Reading a Binder Against a C39 Peptidase Domain, One Edit at a Time

Here is the chemical problem. The surface we want to cover is mixed. It has greasy residues, L55, L72, L92 and I134, but they sit among charged and polar ones: R70, Q73, D91 and K129. Strands and loops also present backbone groups that can hydrogen-bond. A binder has to bury the grease without leaving the charges poorly matched.

The target is a cysteine peptidase family C39 domain-containing protein from Alteromonadales, and the sequence shown may be one domain of it.

Target sequence: MLNFNINSIPPLILQSEIAECGLASMAMVACYHGHKLDMPAMRKRFSANLKGMNLQQLIELGDNLGLASRALQCPLDEVHKLQTPCILHWDLNHFVVLTKVSGKGVAAKFAINDPAVGKRSLNSDEFSKHFTGICLELTPTSKFEAKQEQARMKFTQL

The binder is an 84-residue minibinder. Its helix 2 lies across L92, K129 and I134, helix 3 sits near L55 and Q56, and a loop and helix 4 reach I18, L92 and N93.

Starting binder: DEEAYKRYKEFASRLAEVLEKLKDATMEELVKAFRELLREARKATGIDDYEVVQLVMFPFNPPRSDAKEIREEFIEYLEELLKQ

A model of the two together, with the target as the first chain:
Amino acid sequence: MLNFNINSIPPLILQSEIAECGLASMAMVACYHGHKLDMPAMRKRFSANLKGMNLQQLIELGDNLGLASRALQCPLDEVHKLQTPCILHWDLNHFVVLTKVSGKGVAAKFAINDPAVGKRSLNSDEFSKHFTGICLELTPTSKFEAKQEQARMKFTQL
Amino acid sequence: DEEAYKRYKEFASRLAEVLEKLKDATMEELVKAFRELLREARKATGIDDYEVVQLVMFPFNPPRSDAKEIREEFIEYLEELLKQ
């Protein structure tokens, strides 16, 4: 049975460093499935690389979080079939999260959580300018643990 | 496995050639060229999605609108890959 929840959406998690789009994208997907991570917790799990994270490293990070990944090439007219939330390769050097596709054909709208700029809703023409065709579907395995994992101190203590 | 590695190298070589010709391309043009080449490679060579994804994902400088810099970095990555 698909992990389908009408009232559930992936949270937006913004990157604080330019190279963190992959980490932030994975954190959004993990949060959606119930593993509540913030960026400091993500950085503890993955040693920061100033050049960022390629898809191979992202797949390995997902596996460490108990998320099985399916890397695939998806034609533009089949994006609505993807299991969401999923991670999209974007502008050759970036990752974003596809949260929902609504409508069909020219009326299709693509809801994106972009770690660099925030939430976006794109039509097909706008989407096609950025989506490279490569995506990563993510599904919890038996190793996945829903839990709170936030390293950041609460503001009221500072 | 040796056949898969040969397909990797051929795709990487072809992608480098395509990117070299797109010297002044916008990000949109680079994205479309990349997407079309992936479609062609899947049809023509039987290279599977995992092999292609391993080849074409590289460590990123930040998300940027500077298509020229991204193109140059990607070409450099592919050239290094092809030396192996």
């Amino acid at each position: 049975m698909l992990n389908f929840n009408i009232n559930s959406i992936p949270p937006l998690i913004l990157q604080s460093e330019i190279a963190e789009c992959g980490l932030a994208s994975m954190a959004m997907v993990a949060c959606y499935h119930g593993h509540k991570l913030d960026m400091p917790a993500m950085r503890k799990r993955f040693s920061a690389n100033l050049k960022g994270m390629n898809l191979q490293q992202l797949i390995e990070l997902g596996d460490n979080l108990g998320l099985a990944s399916r890397a695939l090439q998806c034609p533009l007219d089949e994006v609505h079939k993807l299991q969401t939330p999923c991670i999209l390769h974007w502008d050759l050097n970036h990752f974003v999260v596809l949260t929902k596709v609504s409508g069909k054909g020219v009326a299709a709208k693509f809801a994106i959580n972009d770690p660099a700029v925030g939430k976006r809703s794109l039509n097909s023409d706008e989407f096609s300018k950025h989506f490279t065709g490569i995506c990563l579907e993510l599904t919890p395995t038996s190793k996945f643990e829903a839990k709170q994992e936030q390293a950041r101190m609460k503001f009221t203590q500072l | 496995d040796e056949e898969a590695y040969k397909r990797y190298k051929e795709f990487a070589s072809r992608l480098a050639e395509v990117l070299e010709k797109l010297k002044d391309a916008t990000m949109e043009e680079l994205v479309k060229a990349f997407r079309e080449l992936l479609r062609e490679a899947r049809k023509a060579t039987g290279i599977d999605d995992y092999e292609v994804v391993q080849l074409v994902m590289f460590p990123f400088n930040p998300p940027r609108s500077d298509a020229k810099e991204i193109r140059e970095e990607f070409i450099e990555y592919l050239e290094e890959l092809l030396k192996q």

Structures and outcomes alike are computed, not measured: the binding effects are plausible, but they remain predictions. Each trial edits the current lead, and an edit is kept only if the result is predicted to bind better.

1. Trial 1 makes two edits in helix 2, V31→A and F34→I. V31 packs against the target's D91, H130 and T132; F34 covers L92, T132 and I134. Carrying V31→A and F34→I, the binder is predicted to form a much weaker interaction with the target than the starting design does, so the lead stays put. A31 makes only glancing contact, and I34 keeps L92 alone. Both new side chains are smaller, which probably leaves greasy surface uncovered.

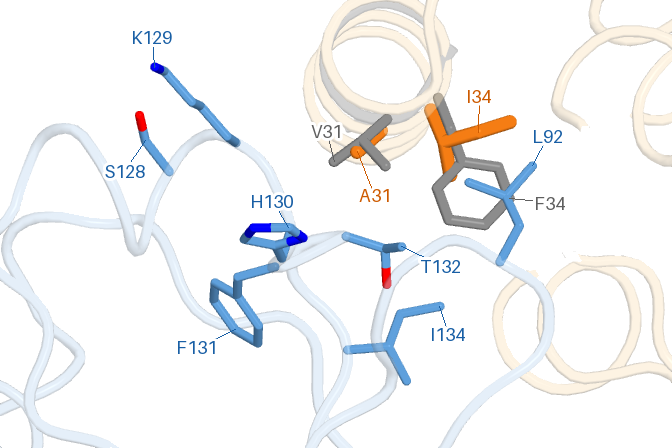
Close-up of V31→A and F34→I near target residues L92, K129, H130, T132 and I134, with the old side chains in gray, the new in orange and the target in blue. Only one of the repeated predictions is pictured each time, with dashes for its possible hydrogen bonds; the text goes by what most predictions agree on, which may be fewer bonds.

2. Trial 2 pairs Y50→E in helix 3 with P62→G in the loop before helix 4. Y50 scarcely meets the target, brushing I59, while P62 packs on I18. In silico, the Y50→E, P62→G variant's affinity improves over the current lead, and both edits are carried forward. E50 now forms a salt bridge with the target's R70, while G62 only grazes M53 and N93. The new charge pairing is a likely reason, though the trial can't separate the two edits.

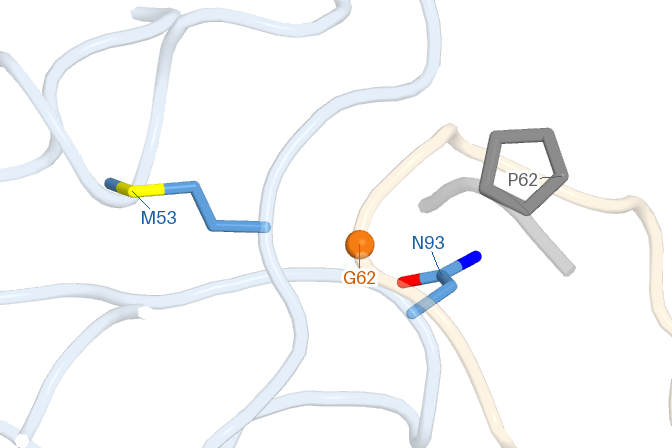
Close-up of P62→G near target residues M53 and N93, with the old binder laid onto the new pose.

3. Trial 3 combines M27→N in helix 2, V53→F in helix 3 and N61→F in the loop. M27 packs on the target's D91, V53 on A71 and L72, and N61 lightly touches M53, N54 and N93. Think of M27→N, V53→F and N61→F together as a severe predicted downgrade to binding; the lead is unchanged. The model finds no pose it trusts, so there are no new contacts to read. Phenylalanine is much bulkier than valine or asparagine, and crowding is one possible reason.

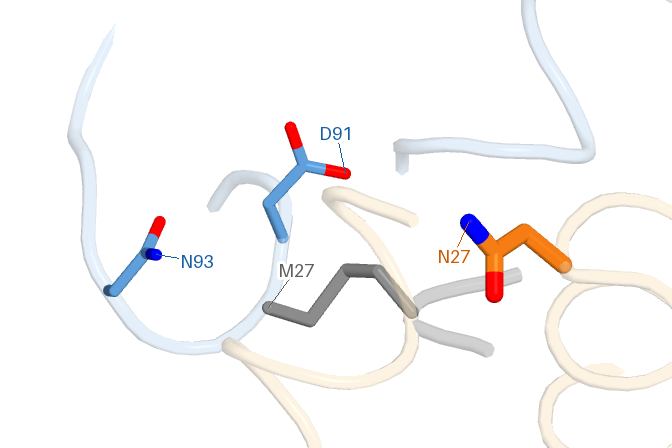
Close-up of M27→N near target residues D91 and N93, with the variant laid onto the earlier design's pose.

4. Trial 4 edits N61→G in the loop and I70→T in helix 4. N61 has its light contacts with M53, N54 and N93; I70 packs on the target's L92. N61→G with I70→T is likely, relative to the current lead, strongly detrimental to binding the target, and neither edit is kept. Again the predicted pose is too uncertain to interpret. Threonine is more polar than isoleucine, so it may be a poorer partner for L92.

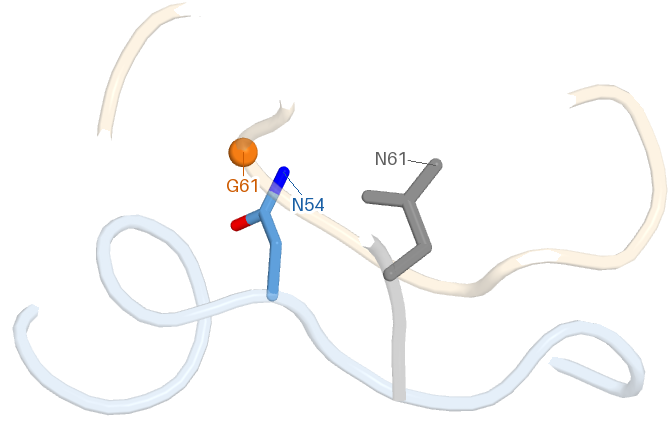
Close-up of N61→G near target residue N54, with the variant laid onto the earlier design's pose.

5. Trial 5 makes L30→F in helix 2 and E50→V in helix 3. L30 only skims L92, while E50 holds its salt bridge with the target's R70. Carrying L30→F and E50→V, the binder is predicted to interact far more weakly than the current lead, which stands. F30 does pack on L92, but V50 has no steady contact. Valine carries no charge, so R70 loses its partner, and that loss plausibly outweighs the extra contact at L92.

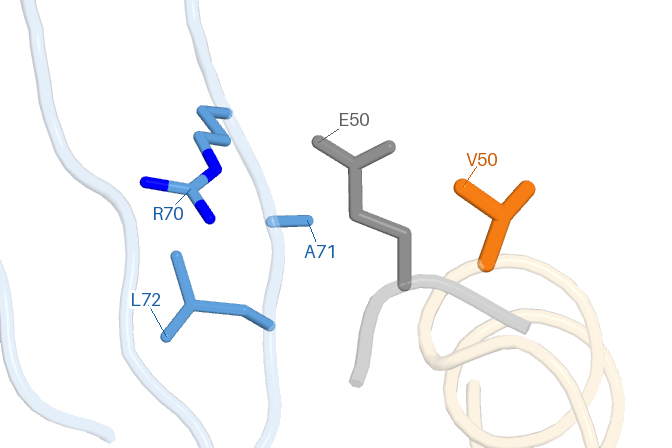
Close-up of E50→V near target residues R70, A71 and L72.

6. Trial 6 places E28→R and L30→A in helix 2. E28 packs on the target's K129, and L30 lightly touches L92. In silico, the E28→R, L30→A variant's affinity declines sharply relative to the current lead, so both edits are dropped. The binder shifts in its pose, and I70 loses its packing on L92. R28 now sits by K129, positive beside positive, and that repulsion is a likely contributor.

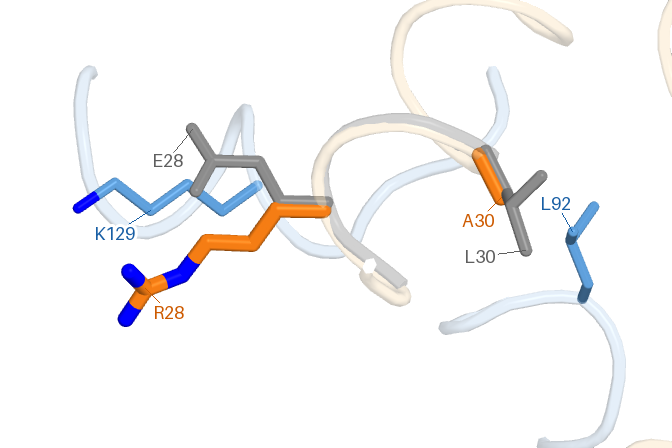
Close-up of E28→R and L30→A near target residues L92 and K129.

7. Trial 7 tries L30→M and L38→S, both in helix 2. L30 has its slight contact with L92; L38 packs on the target's Q73, G133 and I134. Think of L30→M with L38→S as a large predicted downgrade to binding, leaving the lead as it was. M30 touches L92 no more than leucine did, and S38 merely grazes Q73 and T132. Serine is small and polar, so it probably can't replace leucine's greasy contact with I134.

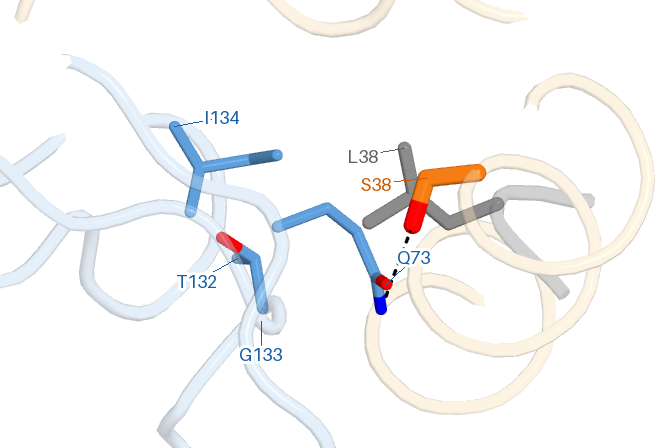
Close-up of L38→S near target residues Q73, T132, G133 and I134.

8. Trial 8 brings back E28→R, this time with V52→P in helix 3. E28 packs on K129, and V52 packs on the target's Q73. E28→R with V52→P is likely, relative to the current lead, highly detrimental to binding the target, and the lead holds. No trustworthy pose emerges. Proline tends to break helices, which may matter here, though arginine near K129 is a second suspect.

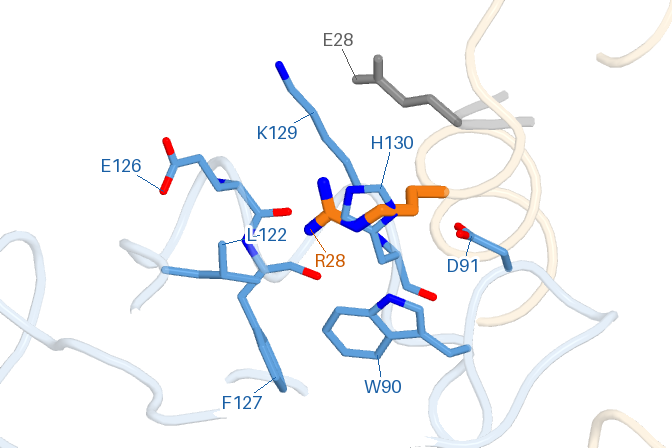
Close-up of E28→R near target residues D91, K129 and H130, with the variant laid onto the earlier design's pose.

9. Trial 9 is a single edit, M27→G, in helix 2. M27 packs on the target's D91. Carrying M27→G, the binder is predicted to form a weaker interaction than the current lead, so methionine stays. G27 makes no steady contact, and the pose moves: D49 gains L72 and V56 gains I134, while L38 lets go of G133. Glycine has no side chain to offer D91, and the contacts gained elsewhere apparently don't compensate.

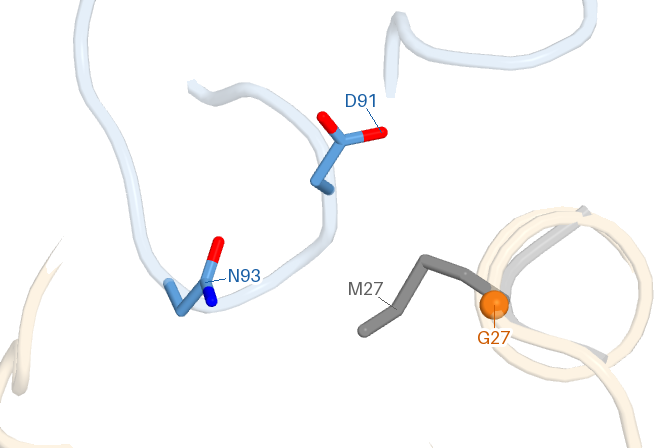
Close-up of M27→G near target residues D91 and N93.

10. Trial 10 stacks L30→R in helix 2, E50→F in helix 3 and I70→V in helix 4. L30 skims L92, E50 is bridged to R70, and I70 packs on L92. In silico, the L30→R, E50→F, I70→V variant's affinity falls far below that of the current lead, and none of the three is kept. R30 packs on L92 and F50 on A71, but V70 loses steady contact. As in trial 5, an uncharged residue at 50 gives up the salt bridge, a plausible part of the cost.

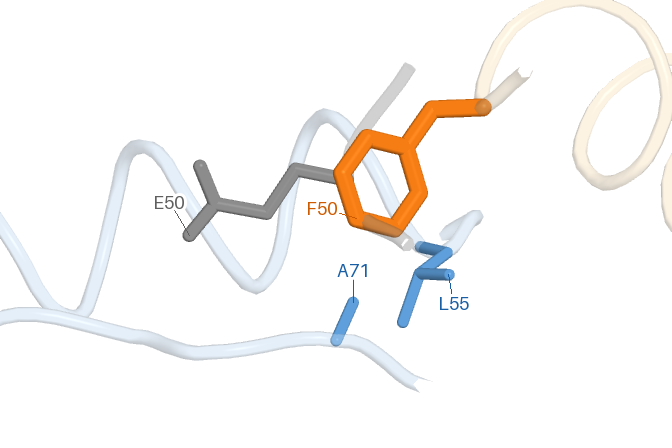
Close-up of E50→F near target residues L55 and A71, with the old binder laid onto the new pose.

11. Trial 11 changes N61→K and R64→Q, in the loop leading to helix 4. N61 touches M53, N54 and N93 lightly; R64 packs on the target's I18 and H94 and hydrogen-bonds to H94. Think of N61→K with R64→Q as a steep predicted downgrade to binding, with the lead unchanged. The model commits to no clear pose. Glutamine is shorter than arginine and may not reach the same partners, but lysine at 61 could equally be to blame.

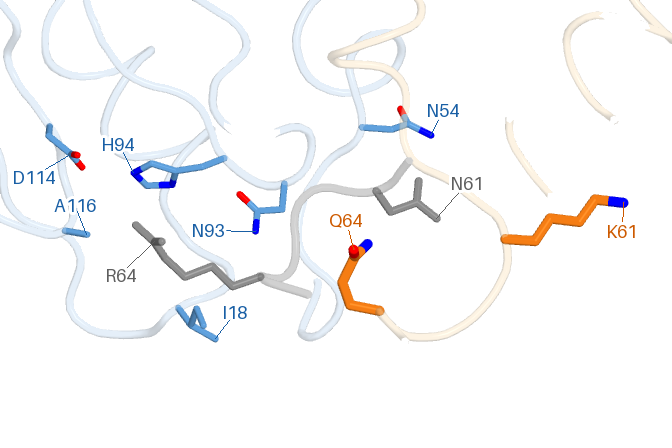
Close-up of N61→K and R64→Q near target residues I18, N54, N93 and H94, with the variant laid onto the earlier design's pose.

12. Trial 12 is one edit, F60→V, in the loop after helix 3. F60 packs on the target's L92. F60→V is likely, relative to the current lead, beneficial for binding the target, and it becomes part of the new lead. V60 packs on N93, H94 and F95, and its backbone hydrogen-bonds with that of M53. Nearby, F34 gains H89 and V53 gains L55. Valine is smaller, which may let the loop settle closer to the target.

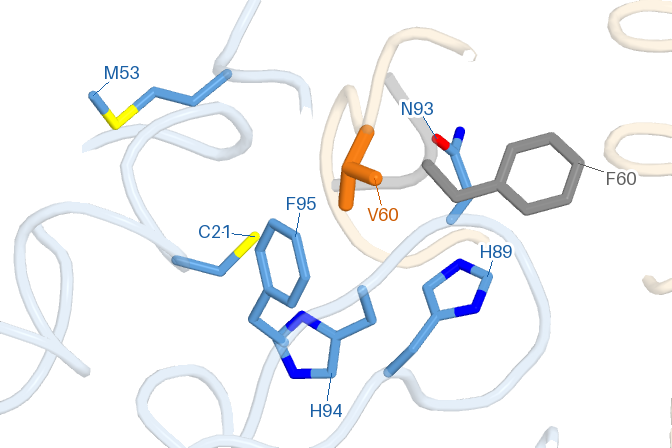
Close-up of F60→V near target residues M53, N93, H94 and F95, with the old binder laid onto the new pose.

13. Trial 13 pairs F34→M in helix 2 with P59→A in the loop. F34 packs on the target's H89, L92 and T132, while P59 has only faint contacts, with K51, M53, N54 and N93. Carrying F34→M and P59→A, the binder is predicted to bind much more weakly than the current lead, which remains. No reliable pose results. Methionine lacks the aromatic ring that covers this patch, a possible reason, though P59→A is not ruled out.

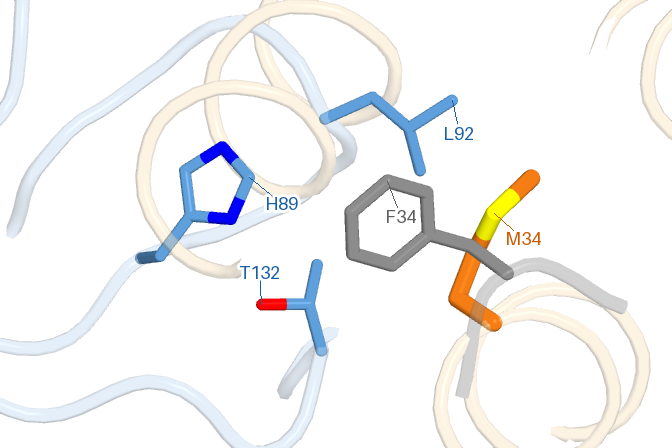
Close-up of F34→M near target residues H89, L92 and T132, with the variant laid onto the earlier design's pose.

14. Trial 14 turns two charged helix 2 residues greasy, E28→L and R35→L. E28 packs on K129; R35 packs on L76 and T132, and its side chain hydrogen-bonds to the backbone of the target's S128 and F131. In silico, the E28→L, R35→L variant's affinity drops heavily relative to the current lead, and both edits are discarded. The pose is too uncertain to read. Leucine can't make R35's hydrogen bonds, which probably hurts.

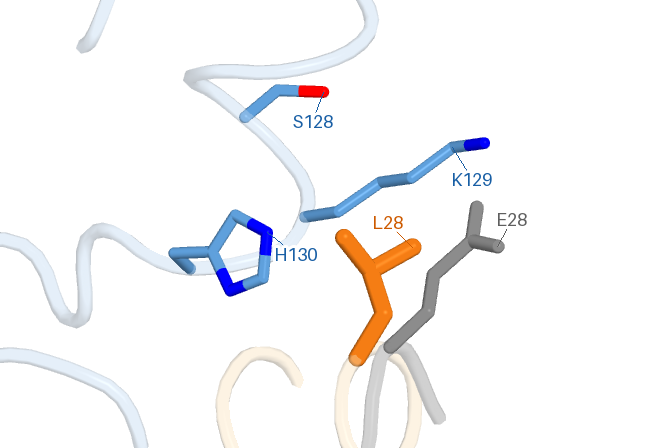
Close-up of E28→L near target residues S128, K129 and H130, with the variant laid onto the earlier design's pose.

15. Trial 15 is the lone edit L38→F in helix 2. L38 packs on the target's Q73 and I134. Think of L38→F as a predicted downgrade to binding, so leucine stays. F38 packs on the same two residues, but its neighbors rearrange: D49 loses a backbone hydrogen bond with Q73, and E50 no longer packs on R70. The larger ring may be disturbing a fit that leucine allows.

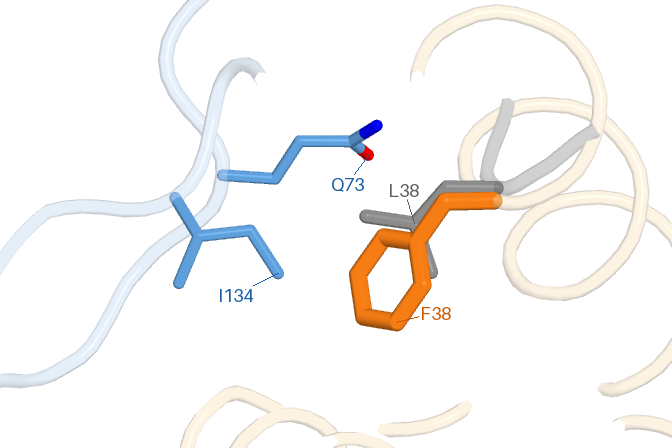
Close-up of L38→F near target residues Q73 and I134.

16. Trial 16 combines R35→A in helix 2 with I70→M in helix 4. R35 has its packing on L76 and T132 and its hydrogen bonds to the backbone of S128 and F131; I70 packs on L92 and N93. R35→A with I70→M is likely, relative to the current lead, very detrimental to binding the target, and the lead survives. No dependable pose appears. Alanine, like leucine in trial 14, can't replace arginine's hydrogen bonds, though I70→M may share the blame.

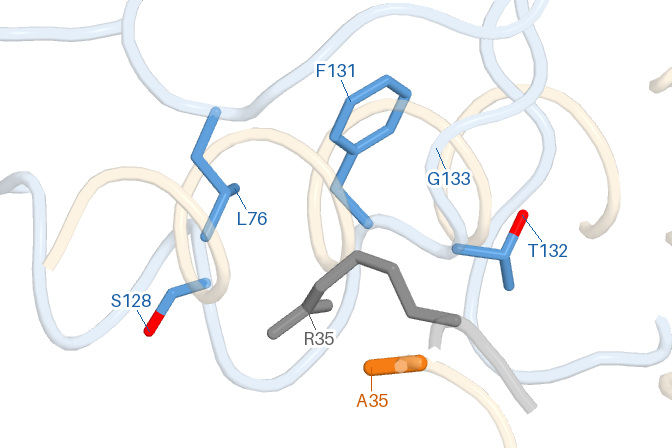
Close-up of R35→A near target residues L76, S128, F131 and T132, with the variant laid onto the earlier design's pose.

17. Trial 17 makes V52→A and V53→A in helix 3 and M57→N in the loop just after it. V52 packs on the target's Q73, V53 on L55, and M57 barely meets N54. Carrying V52→A, V53→A and M57→N, the binder is predicted to form a stronger interaction than the current lead, and all three edits are kept. N57 packs on N54, and its side chain hydrogen-bonds to the backbone of L55 and Q56. A53 packs on A71 and L72, and D49 gains a salt bridge with R70. Asparagine can form hydrogen bonds that methionine's side chain can't, a likely help, but the trial doesn't divide the credit.

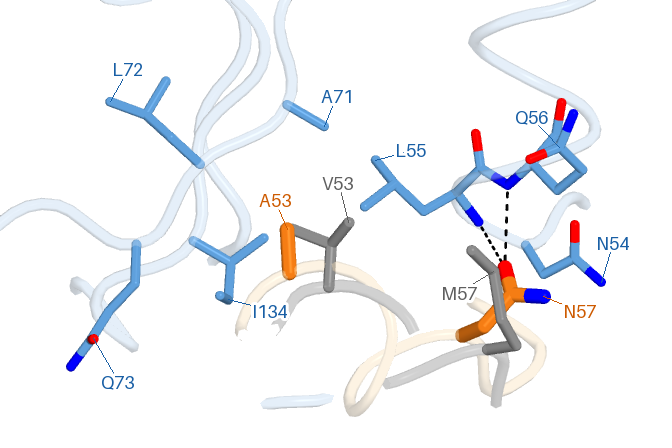
Close-up of V53→A and M57→N near target residues N54, L55, Q56, A71 and L72.

That last lead is the best design overall, with a predicted affinity far better than the start's. It carries Y50→E, V52→A, V53→A, M57→N, F60→V and P62→G.

Final binder: DEEAYKRYKEFASRLAEVLEKLKDATMEELVKAFRELLREARKATGIDDEEAAQLVNFPVNGPRSDAKEIREEFIEYLEELLKQ

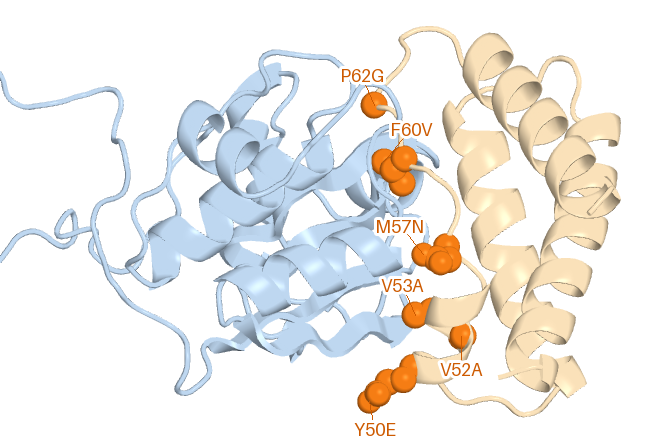
The whole final complex, with the target in pale blue, the binder in pale orange and the side chains that differ from the start as orange spheres.

So what does this target want from a binder? Along helix 2, the predictions favor a greasy face: M27 by D91, L30 and F34 over L92, V31 by T132, and L38 against I134. The evidence is cleanest at 27 and 38, where glycine and phenylalanine each lost ground alone. At 30, 31 and 34, every replacement failed in company, so those lessons are softer.

Charge needs matching. The predictions favor acids at 49 and 50 facing R70, and glutamate at 28 beside K129. Arginine at 28 failed twice and leucine once, always with a partner edit. Arginine at 35, which hydrogen-bonds to the backbone of S128 and F131, also looks worth keeping, with the same caution.

Helix 3 and the loop after it seem to favor modest size: alanine at 52 and 53, asparagine at 57, valine at 60 and glycine at 62. Only valine at 60 was tested alone. In the loop, N61 also looks worth keeping: phenylalanine, glycine and lysine there all failed, though never alone. In helix 4, I70 is the safer choice against L92 and N93, since threonine, valine and methionine all sat in losing combinations.

What to avoid, as far as these predictions go: positive charge next to K129, uncharged residues facing R70, proline within helix 3, and extra bulk where the fit is already close.